Nanobody design against the UPF0102 protein KDA11_01125

The target is the UPF0102 protein KDA11_01125 from an unclassified Candidatus Saccharibacteria organism, and the sequence used may be just one domain of it.

Target sequence: MTNYSIGRYAEQVASEYLMNNGYKIVDRNWRTRWCEIDIVAHKNNCLYFCEVKYRKNTNHGHGLEYITKNKITKMQLSAELWVNTYSYEGDYSLSAISISGDNFILDSFIQSIT

Starting nanobody (VHH): QVQLVESGGGLVQAGDSLRLSCAASGRLDRIVAMGWFRQAPGKERERVASIFPRADVTDYADSVKGRFTISRDNAKRTLYLQMNTLKPEDTAVYYCAADDRGGETYWGQGTQVTVSS

In silico complex, binder last:
């Protein structure tokens, strides 16, 4: 399986997890010349801009330790660009999903990382 | 309603440094992203570096990470690209670009950078 198809499958697994947990998927793989967003999901009048990370091995904690202050700020700006593009004025949050291993097991889902 | 004018391109040797400037004018208060793109002959235009003014966050293409630095001078309304350790593969026309909150994209005319071996 190529790195491209691994990433695509991890995003599919994340999307199915979200739908099974009451989220409606609003957008996927939103790309601009500046940034990209893996998944935009909606639940309870709130949007969740979700980053999906895949790793082959689970060597550390919950697999989301890579989320630095700079990464959070970049995710925030990507979300702001999305909401401006589609004129969304409601609440939103930044979310993250970690998936790992050959069986694509969900390690963690953080609904709000701020 | 936004005009972008690039300058600072030229012919240099591999390993040299060069600084590009992008002078911006017009309605800048709605700009949500700015950056540099480049287009080599026969290739598609690719993103080189981005800056998101509200949070002072930058991002770089892998091919230039560690060698190029994007920066802004708000007082002069100028965007910069410092290019160090230039390689022949960096040869391209470099464009300044900006997006506003309404989804409009503004491009400069481009400045040629040529890096000889």
């Amino acid at each position: 399986m190529t790195n491209y198809s691994i990433g695509r499958y991890a995003e599919q697994v994340a999307s199915e997890y979200l739908m099974n947990n009451g989220y409606k998927i609003v957008d996927r793989n939103w790309r601009t010349r500046w940034c990209e967003i893996d998944i935009v999901a909606h639940k309870n009048n709130c949007l969740y801009f979700c980053e999906v990370k895949y790793r082959k091995n689970t060597n550390h904690g919950h697999g989301l330790e890579y989320i630095t202050k700079n990464k959070i700020t970049k995710m925030q700006l990507s979300a702001e660009l999305w909401v401006n593009t589609y004129s969304y004025e409601g609440d939103y949050s930044l979310s993250a999903i970690s998936i790992s291993g050959d069986n694509f097991i969900l390690d963690s889902f953080i609904q709000s990382i701020t | 309603q936004v005009q972008l004018v690039e300058s600072g391109g030229g012919l240099v040797q591999a390993g040299d440094s060069l600084r590009l400037s992008c002078a911006a004018s017009g309605r800048l208060d709605r700009i949500v992203a700015m950056g540099w793109f480049r287009q080599a002959p026969g290739k598609e235009r690719e993103r080189v570096a981005s800056i998101f003014p509200r949070a002072d966050v930058t991002d770089y293409a892998d091919s230039v990470k560690g060698r190029f630095t994007i920066s802004r001078d708000n007082a002069k309304r100028t965007l910069y690209l410092q290019m160090n350790t230039l390689k022949p593969e960096d040869t391209a026309v470099y464009y300044c670009a900006a997006d506003d909150r309404g989804g409009e994209t503004y491009w400069g005319q481009g400045t040629q950078v040529t890096v000889s071996s």

The site combines the target's loop residues R33, W34 and C35 with its helical residues N70, T73, K74, L77, E80, L81, N84 and T85. Numbering runs sequentially along each chain rather than following an antibody scheme. Nothing here is measured in a laboratory: every structure and outcome is a computed prediction.

In the starting model, the binder's A33, F37, S50, F52, A97 and D99 surround target W34, while its F37, D99, T105 and W107 meet target R33. The binder's CDR2 loop reaches the helical residues through F52, R54, V57 and D59. Each candidate is made from the best design so far and compared with it.

Candidate 1. Three binder mutations, V to F at position 32, S to I at 50 and D to Y at 59, together underperform the starting design in silico. V32 in CDR1 grazes target L81 and N84, while in CDR2, S50 rests on target W34 and D59 forms a salt bridge with target K74. The variant has no reliable pose. Added bulk or the missing charge could be responsible, but the effects cannot be separated.

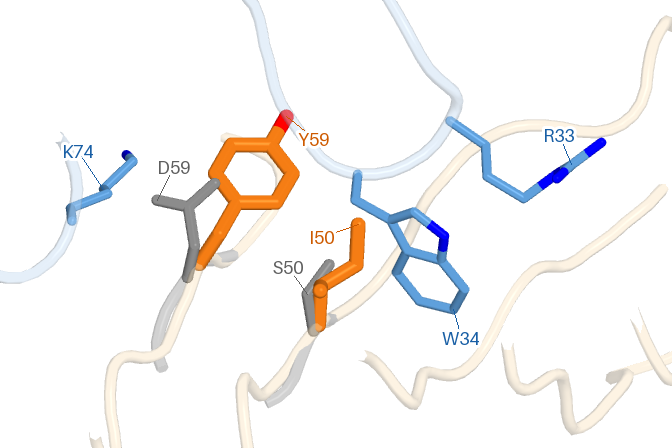
D to Y at 59 and S to I at 50, overlaid on the earlier pose near target R33, W34 and K74, with old side chains gray, new ones orange and target residues blue. The close-ups each come from a single predicted structure, whose polar contacts are dashed; only those that persist from model to model count as bonds in the text.

Candidate 2. With D to N at position 59 and T to D at 105, the design underperforms in silico. Asparagine keeps the shape of aspartate but lacks the charge that pairs with target K74. In CDR3, T105 lies against target R33 and hydrogen bonds to it. An acid there might seem to suit the arginine, yet the model cannot place this double mutant with confidence.

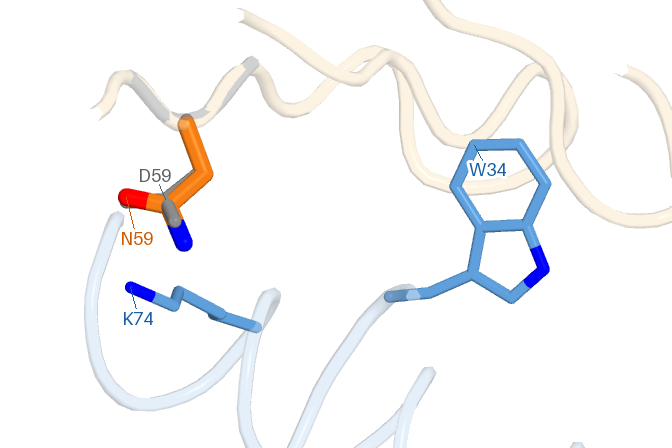
D to N at 59, overlaid on the earlier pose near target W34 and K74.

Candidate 3. Changing G to E at position 35 and V to T at 57 also underperforms in silico. The binder's G35 just brushes target W34, so glutamate may bring bulk and charge into a tight space. V57 sits against target T73 and K74, and threonine swaps one of its methyl groups for a hydroxyl. No dependable pose emerges to test either explanation.

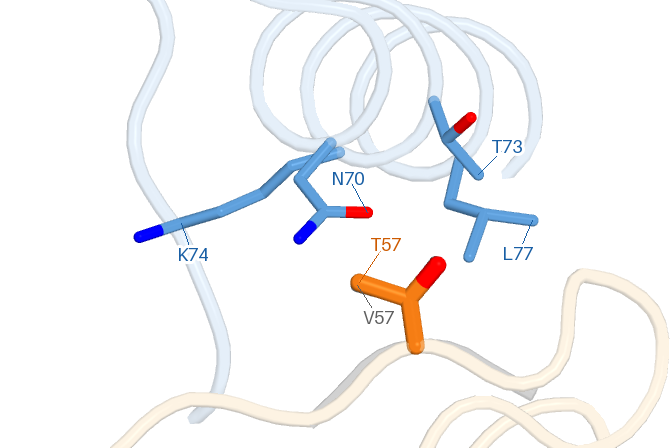
V to T at 57, overlaid on the earlier pose near target N70, T73, K74 and L77.

Candidate 4. The mutations V to Y at position 57, D to Y at 59 and D to Y at 99 leave computed performance about level, and are not kept. The binder now adopts a different pose. Y57 leaves target T73 and K74 for Y88 and G90, hydrogen bonding to the G90 backbone. Y59 lies on target E89 instead of K74, and Y99 trades target R33 and W34 for Y86. The tie therefore says little about tyrosine at the original site.

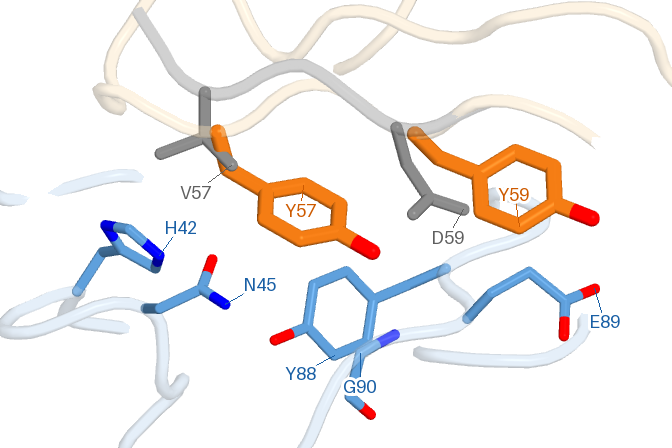
V to Y at 57 and D to Y at 59 near target Y88, E89 and G90, with the old binder overlaid on the new pose.

Candidate 5. Next come M to Y at position 34 and D to S at 59, a pair that underperforms in silico. The binder's M34, in CDR1, makes only glancing contact with target W34. Serine at 59 is short and neutral, so it cannot reproduce the salt bridge to target K74. The pose becomes uncertain, and either mutation may be the cause.

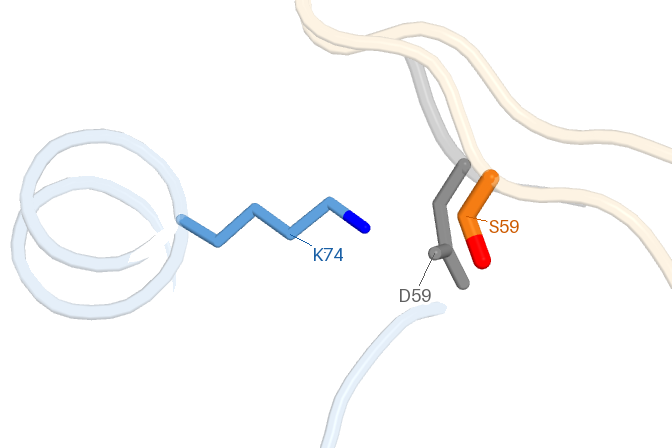
D to S at 59, with target K74.

Candidate 6. On its own, G to R at position 102 makes no appreciable difference in silico and is dropped. Neither residue holds a steady contact with the target, which suggests that this part of CDR3 has room for a large side chain but offers it no partner.

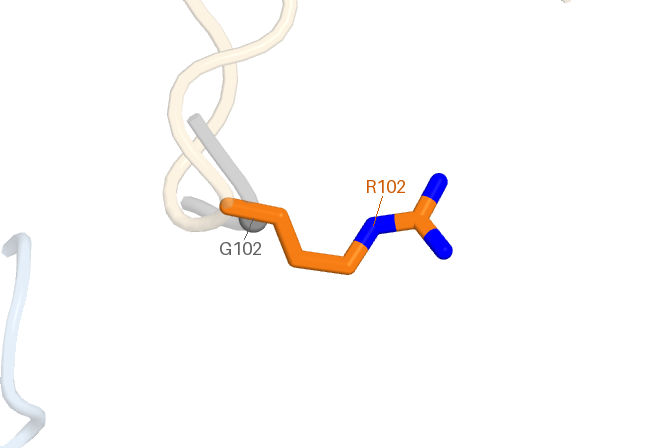
G to R at 102, with the old binder overlaid on the new pose and no target residue close enough to draw.

Candidate 7. A design carrying S to K at position 50, R to V at 54 and T to S at 105 underperforms in silico. It puts a charge where S50 meets the ring of target W34, removes the salt bridge from R54 to target E80, and trims the threonine lying on target R33. Each is a plausible cost, and no convincing pose is found.

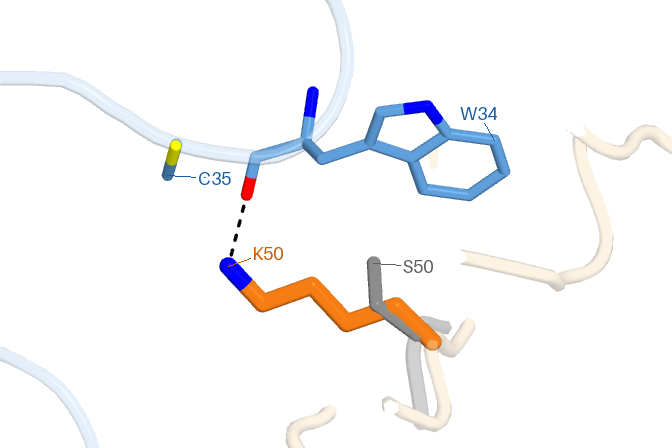
S to K at 50, with target W34 and C35.

Candidate 8. Combining V to E at position 57, A to Y at 97 and D to L at 99 underperforms in silico. Glutamate replaces a nonpolar contact with target T73 and K74, and tyrosine greatly enlarges a CDR3 residue that already touches target W34. Leucine can form neither the salt bridge from D99 to target R33 nor its side-chain hydrogen bonds. With the pose unresolved, no single mutation can be blamed.

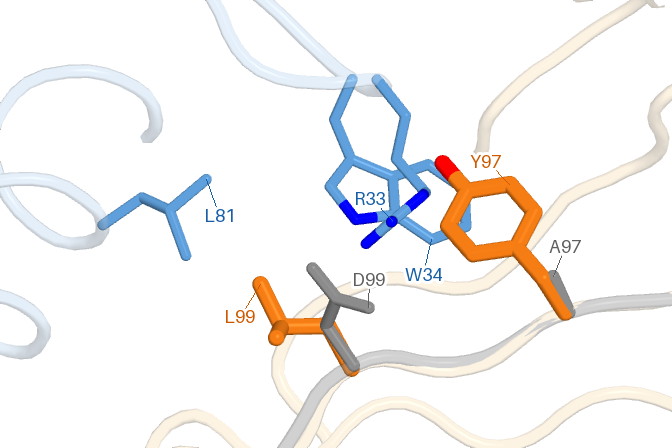
D to L at 99 and A to Y at 97, overlaid on the earlier pose near target R33, W34 and L81.

Candidate 9. The design underperforms in silico with D to L at position 59 and A to I at 98. Leucine offers no charge to target K74, and isoleucine enlarges a CDR3 residue that only skims target W34. Again the binder cannot be placed reliably.

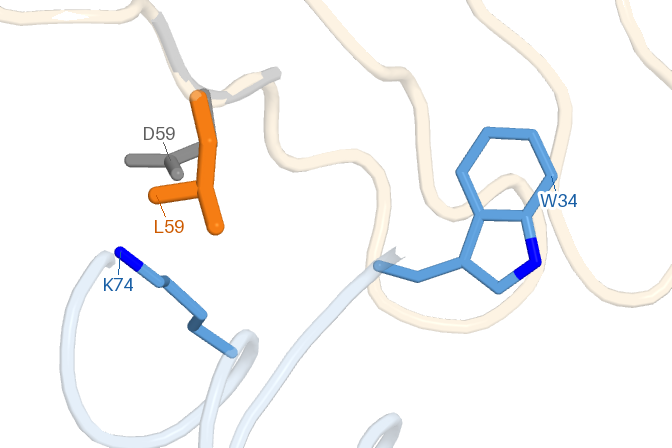
D to L at 59, overlaid on the earlier pose near target W34 and K74.

Candidate 10. A lone mutation, D to E at position 59, underperforms in silico. Glutamate keeps the negative charge and adds just one methylene, yet the model no longer settles on a pose. The pairing with target K74 in the starting design seems to depend on reach and geometry as well as charge.

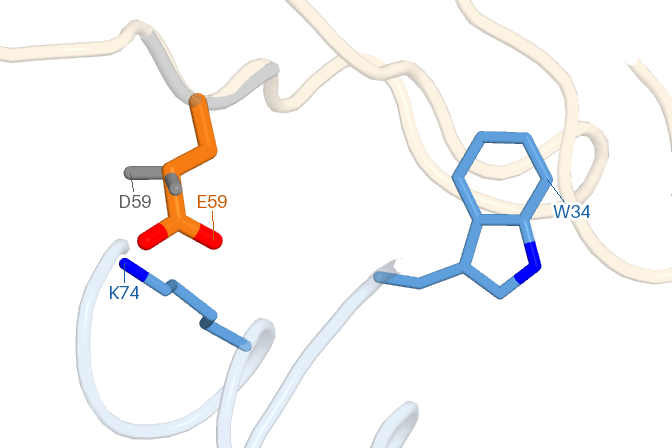
D to E at 59, overlaid on the earlier pose near target W34 and K74.

Candidate 11. Mutating R to H at position 101 underperforms in silico. This CDR3 arginine makes only light contact with target N84, but the histidine variant has no trustworthy pose. The contacts do not explain the result.

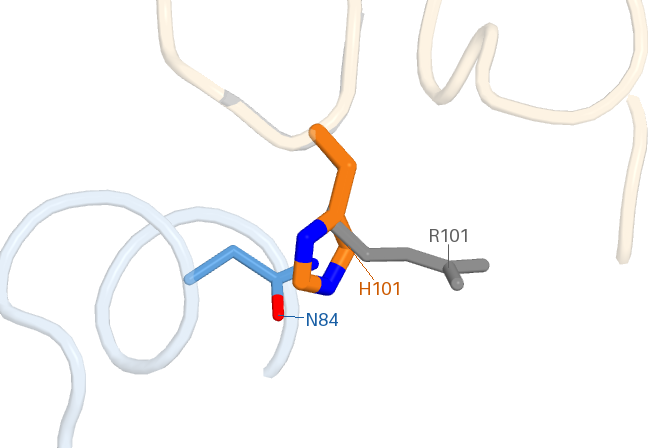
R to H at 101, overlaid on the earlier pose near target N84.

Candidate 12. Alone, D to L at position 99 outperforms the starting design in silico and becomes the best design so far. The salt bridge to target R33 and the hydrogen bond to target W34 go, and leucine instead nestles against target W34 and L81. Nearby, the binder's T105 shifts from R33 to W34, touching it and hydrogen bonding to it, while its F52 loses contact with W34. A nonpolar side chain probably suits the space between tryptophan and leucine better than an acid, which is costly to strip of water. The trouble in candidate 8 thus probably involves its other mutations.

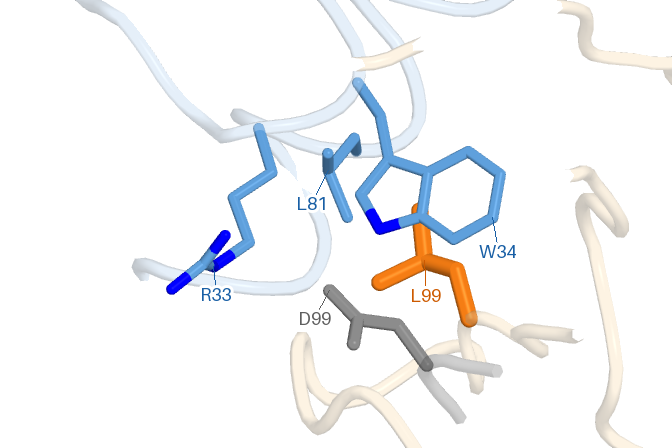
D to L at 99, with target R33, W34 and L81.

Candidate 13. Adding A to F at position 33 and D to V at 100 underperforms the best design so far by a wide margin in silico. The binder's A33 already lies against target W34, so a phenyl ring may not fit. D100 only brushes target L81, though it could help shape CDR3. No reliable pose remains to distinguish these possibilities.

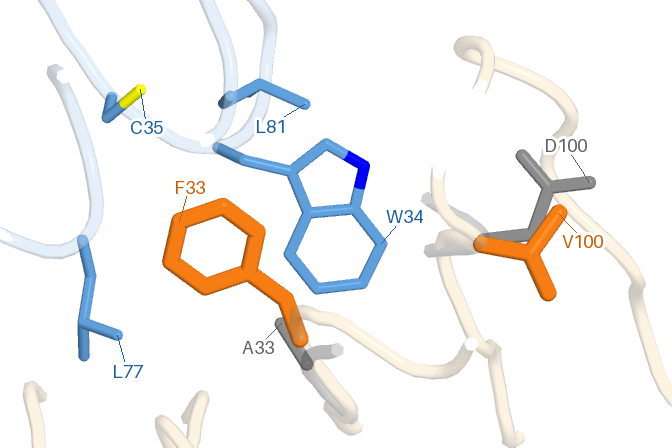
A to F at 33 and D to V at 100, with target W34, C35, L77 and L81.

Candidate 14. With A to L at position 97 and A to F at 98, the design heavily underperforms in silico, and its pose is uncertain. A97 sits against target W34 and A98 is at its edge. As in candidates 8 and 9, enlarging these alanines accompanies a loss, suggesting that the tryptophan needs the room they leave.

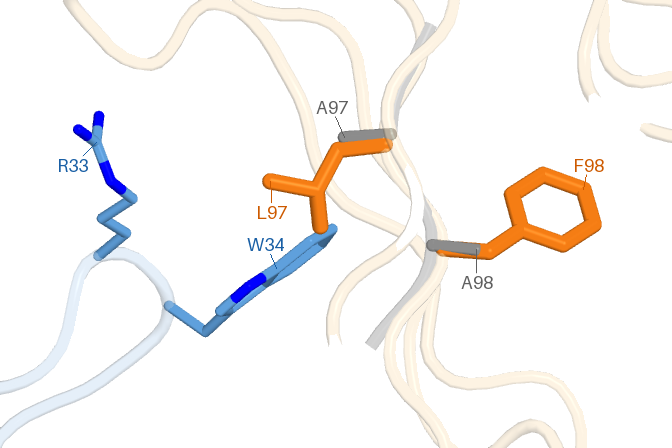
A to L at 97 and A to F at 98, overlaid on the earlier pose near target R33 and W34.

Candidate 15. Together, P to L at position 53 and E to R at 104 outperform the best design so far in silico, and both are carried forward. Neither position, in CDR2 and CDR3 respectively, touches the target consistently before or after. Loop flexibility or overall charge might matter, but the contacts offer no explanation.

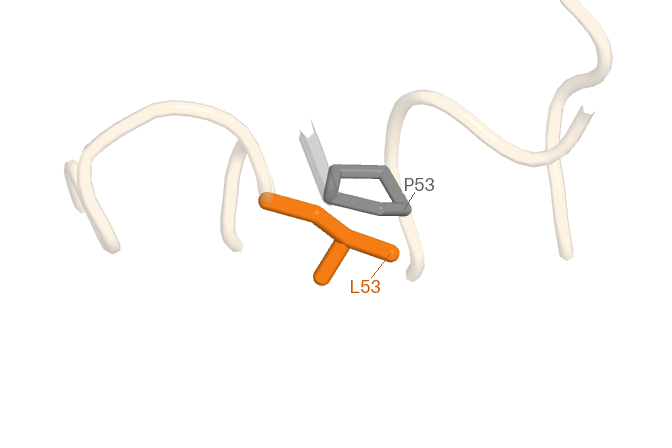
P to L at 53, with no target residue close enough to draw.

Candidate 16. The pair F to W at position 52 and R to N at 101 outperforms in silico and is kept. F52 at this stage rests on target K74 and L77, whereas W52 spans target C35 and L77. Position 101 goes from a backbone hydrogen bond with target N84 to a faint contact. The larger ring, bridging the target's loop and helix, is a plausible source of the gain, although neither mutation is tested alone.

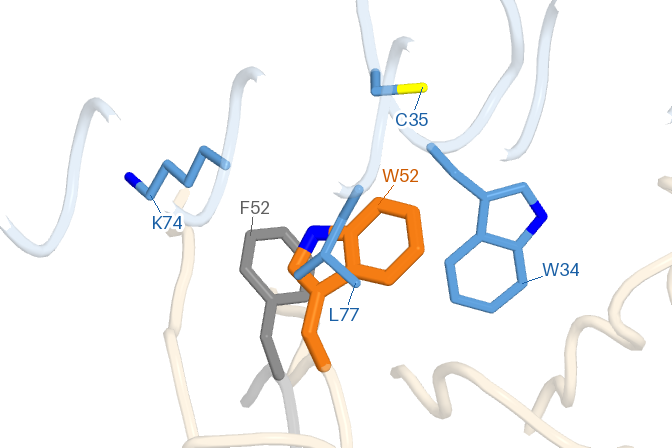
F to W at 52, with target W34, C35, K74 and L77.

Candidate 17. Making V to I at position 32, S to M at 50 and V to I at 57 outperforms in silico, and all three are retained. I32 now grazes target L81, M50 keeps the contact with target W34, and I57 adds target N70 to T73 and K74. The binder's framework R47 gains a hydrogen bond to the backbone of target R33, while its D59 stops lying against target K74. Modest additions of nonpolar surface may fill gaps, with flexible methionine adapting to the tryptophan, but the credit belongs to the set.

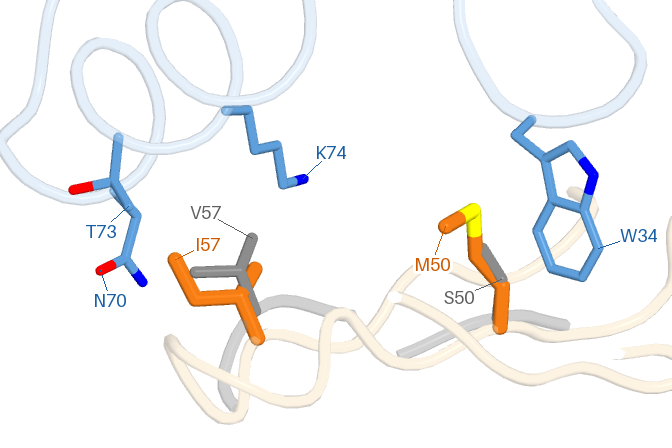
V to I at 57 and S to M at 50, with target W34, N70, T73 and K74.

Candidate 18. Introducing G to N at position 102 and T to D at 105 roughly ties with the best design so far in silico, so neither is kept. Position 102 just skims target T85 either way. D105 preserves the hydrogen bond to target W34 and gains a salt bridge with target R33, but no longer lies against the tryptophan. The gain and loss may cancel.

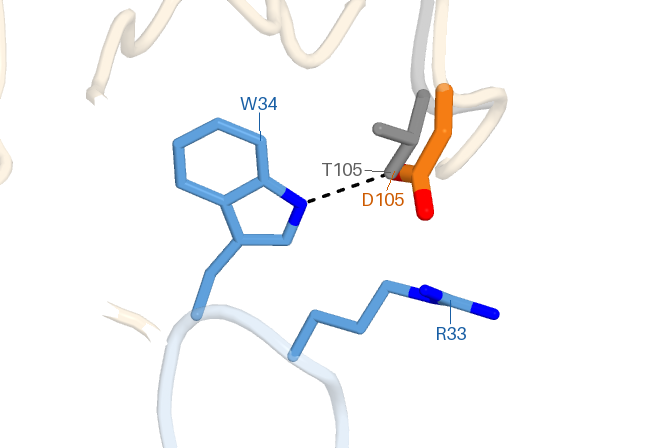
T to D at 105, with target R33 and W34.

Candidate 19. The combination of G to Y at position 35, R to P at 54 and T to R at 105 underperforms sharply in silico. Tyrosine may crowd target W34, proline removes the salt bridge to target E80 and constrains CDR2, and arginine brings a like charge near target R33. No credible pose is predicted, and the causes cannot be separated.

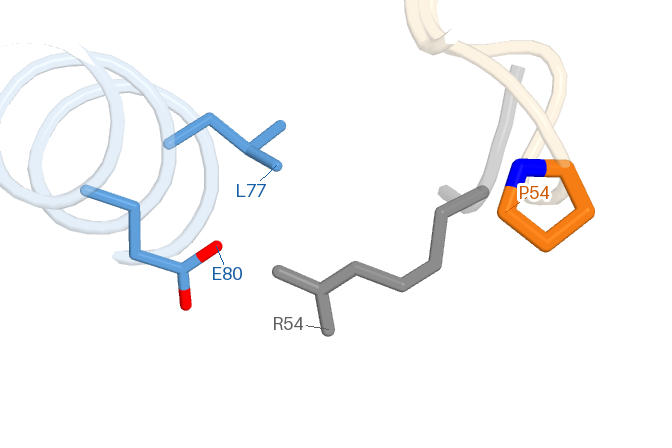
R to P at 54, overlaid on the earlier pose near target L77 and E80.

The best design overall is candidate 17, which far outperforms the start in silico and has a confidently predicted interface. It carries I32, M50, W52, L53, I57, L99, N101 and R104. In its final model, the binder's R47 hydrogen bonds to the backbone of target R33 and W34, and the marginal contact from its N101 to target N84 appears as a backbone hydrogen bond.

Final sequence: QVQLVESGGGLVQAGDSLRLSCAASGRLDRIIAMGWFRQAPGKERERVAMIWLRADITDYADSVKGRFTISRDNAKRTLYLQMNTLKPEDTAVYYCAALDNGGRTYWGQGTQVTVSS

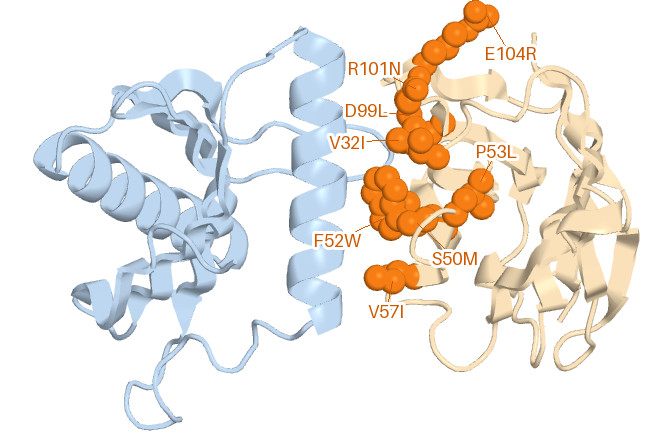
The whole final complex, with the target pale blue, the binder pale orange and side chains that differ from the start as orange spheres.

The predictions favor a close, largely nonpolar pocket around target W34, built from the binder's A33, F37, M50, A97, L99 and T105, with its F37 and W107 against target R33. The clearest single lesson is leucine rather than aspartate at binder position 99, where it touches target W34 and L81. Along the helical surface, the favored design has a large aromatic at 52 spanning target C35 and L77, a branched nonpolar residue at 57 against target N70, T73 and K74, and arginine at 54 paired with target E80. The evidence for these three comes from combined mutations.

The predictions disfavor enlarging binder positions 33, 35, 97 and 98, and placing a charge at 50 or 57, though these too are tested only in combination. They argue against histidine at 101 and for leaving D59 alone, since even glutamate underperforms in the starting design, although D59 is not among the final model's main contacts. Extra salt bridges to target R33 bring no evident predicted benefit, and a snug nonpolar fit around target W34 appears to matter more.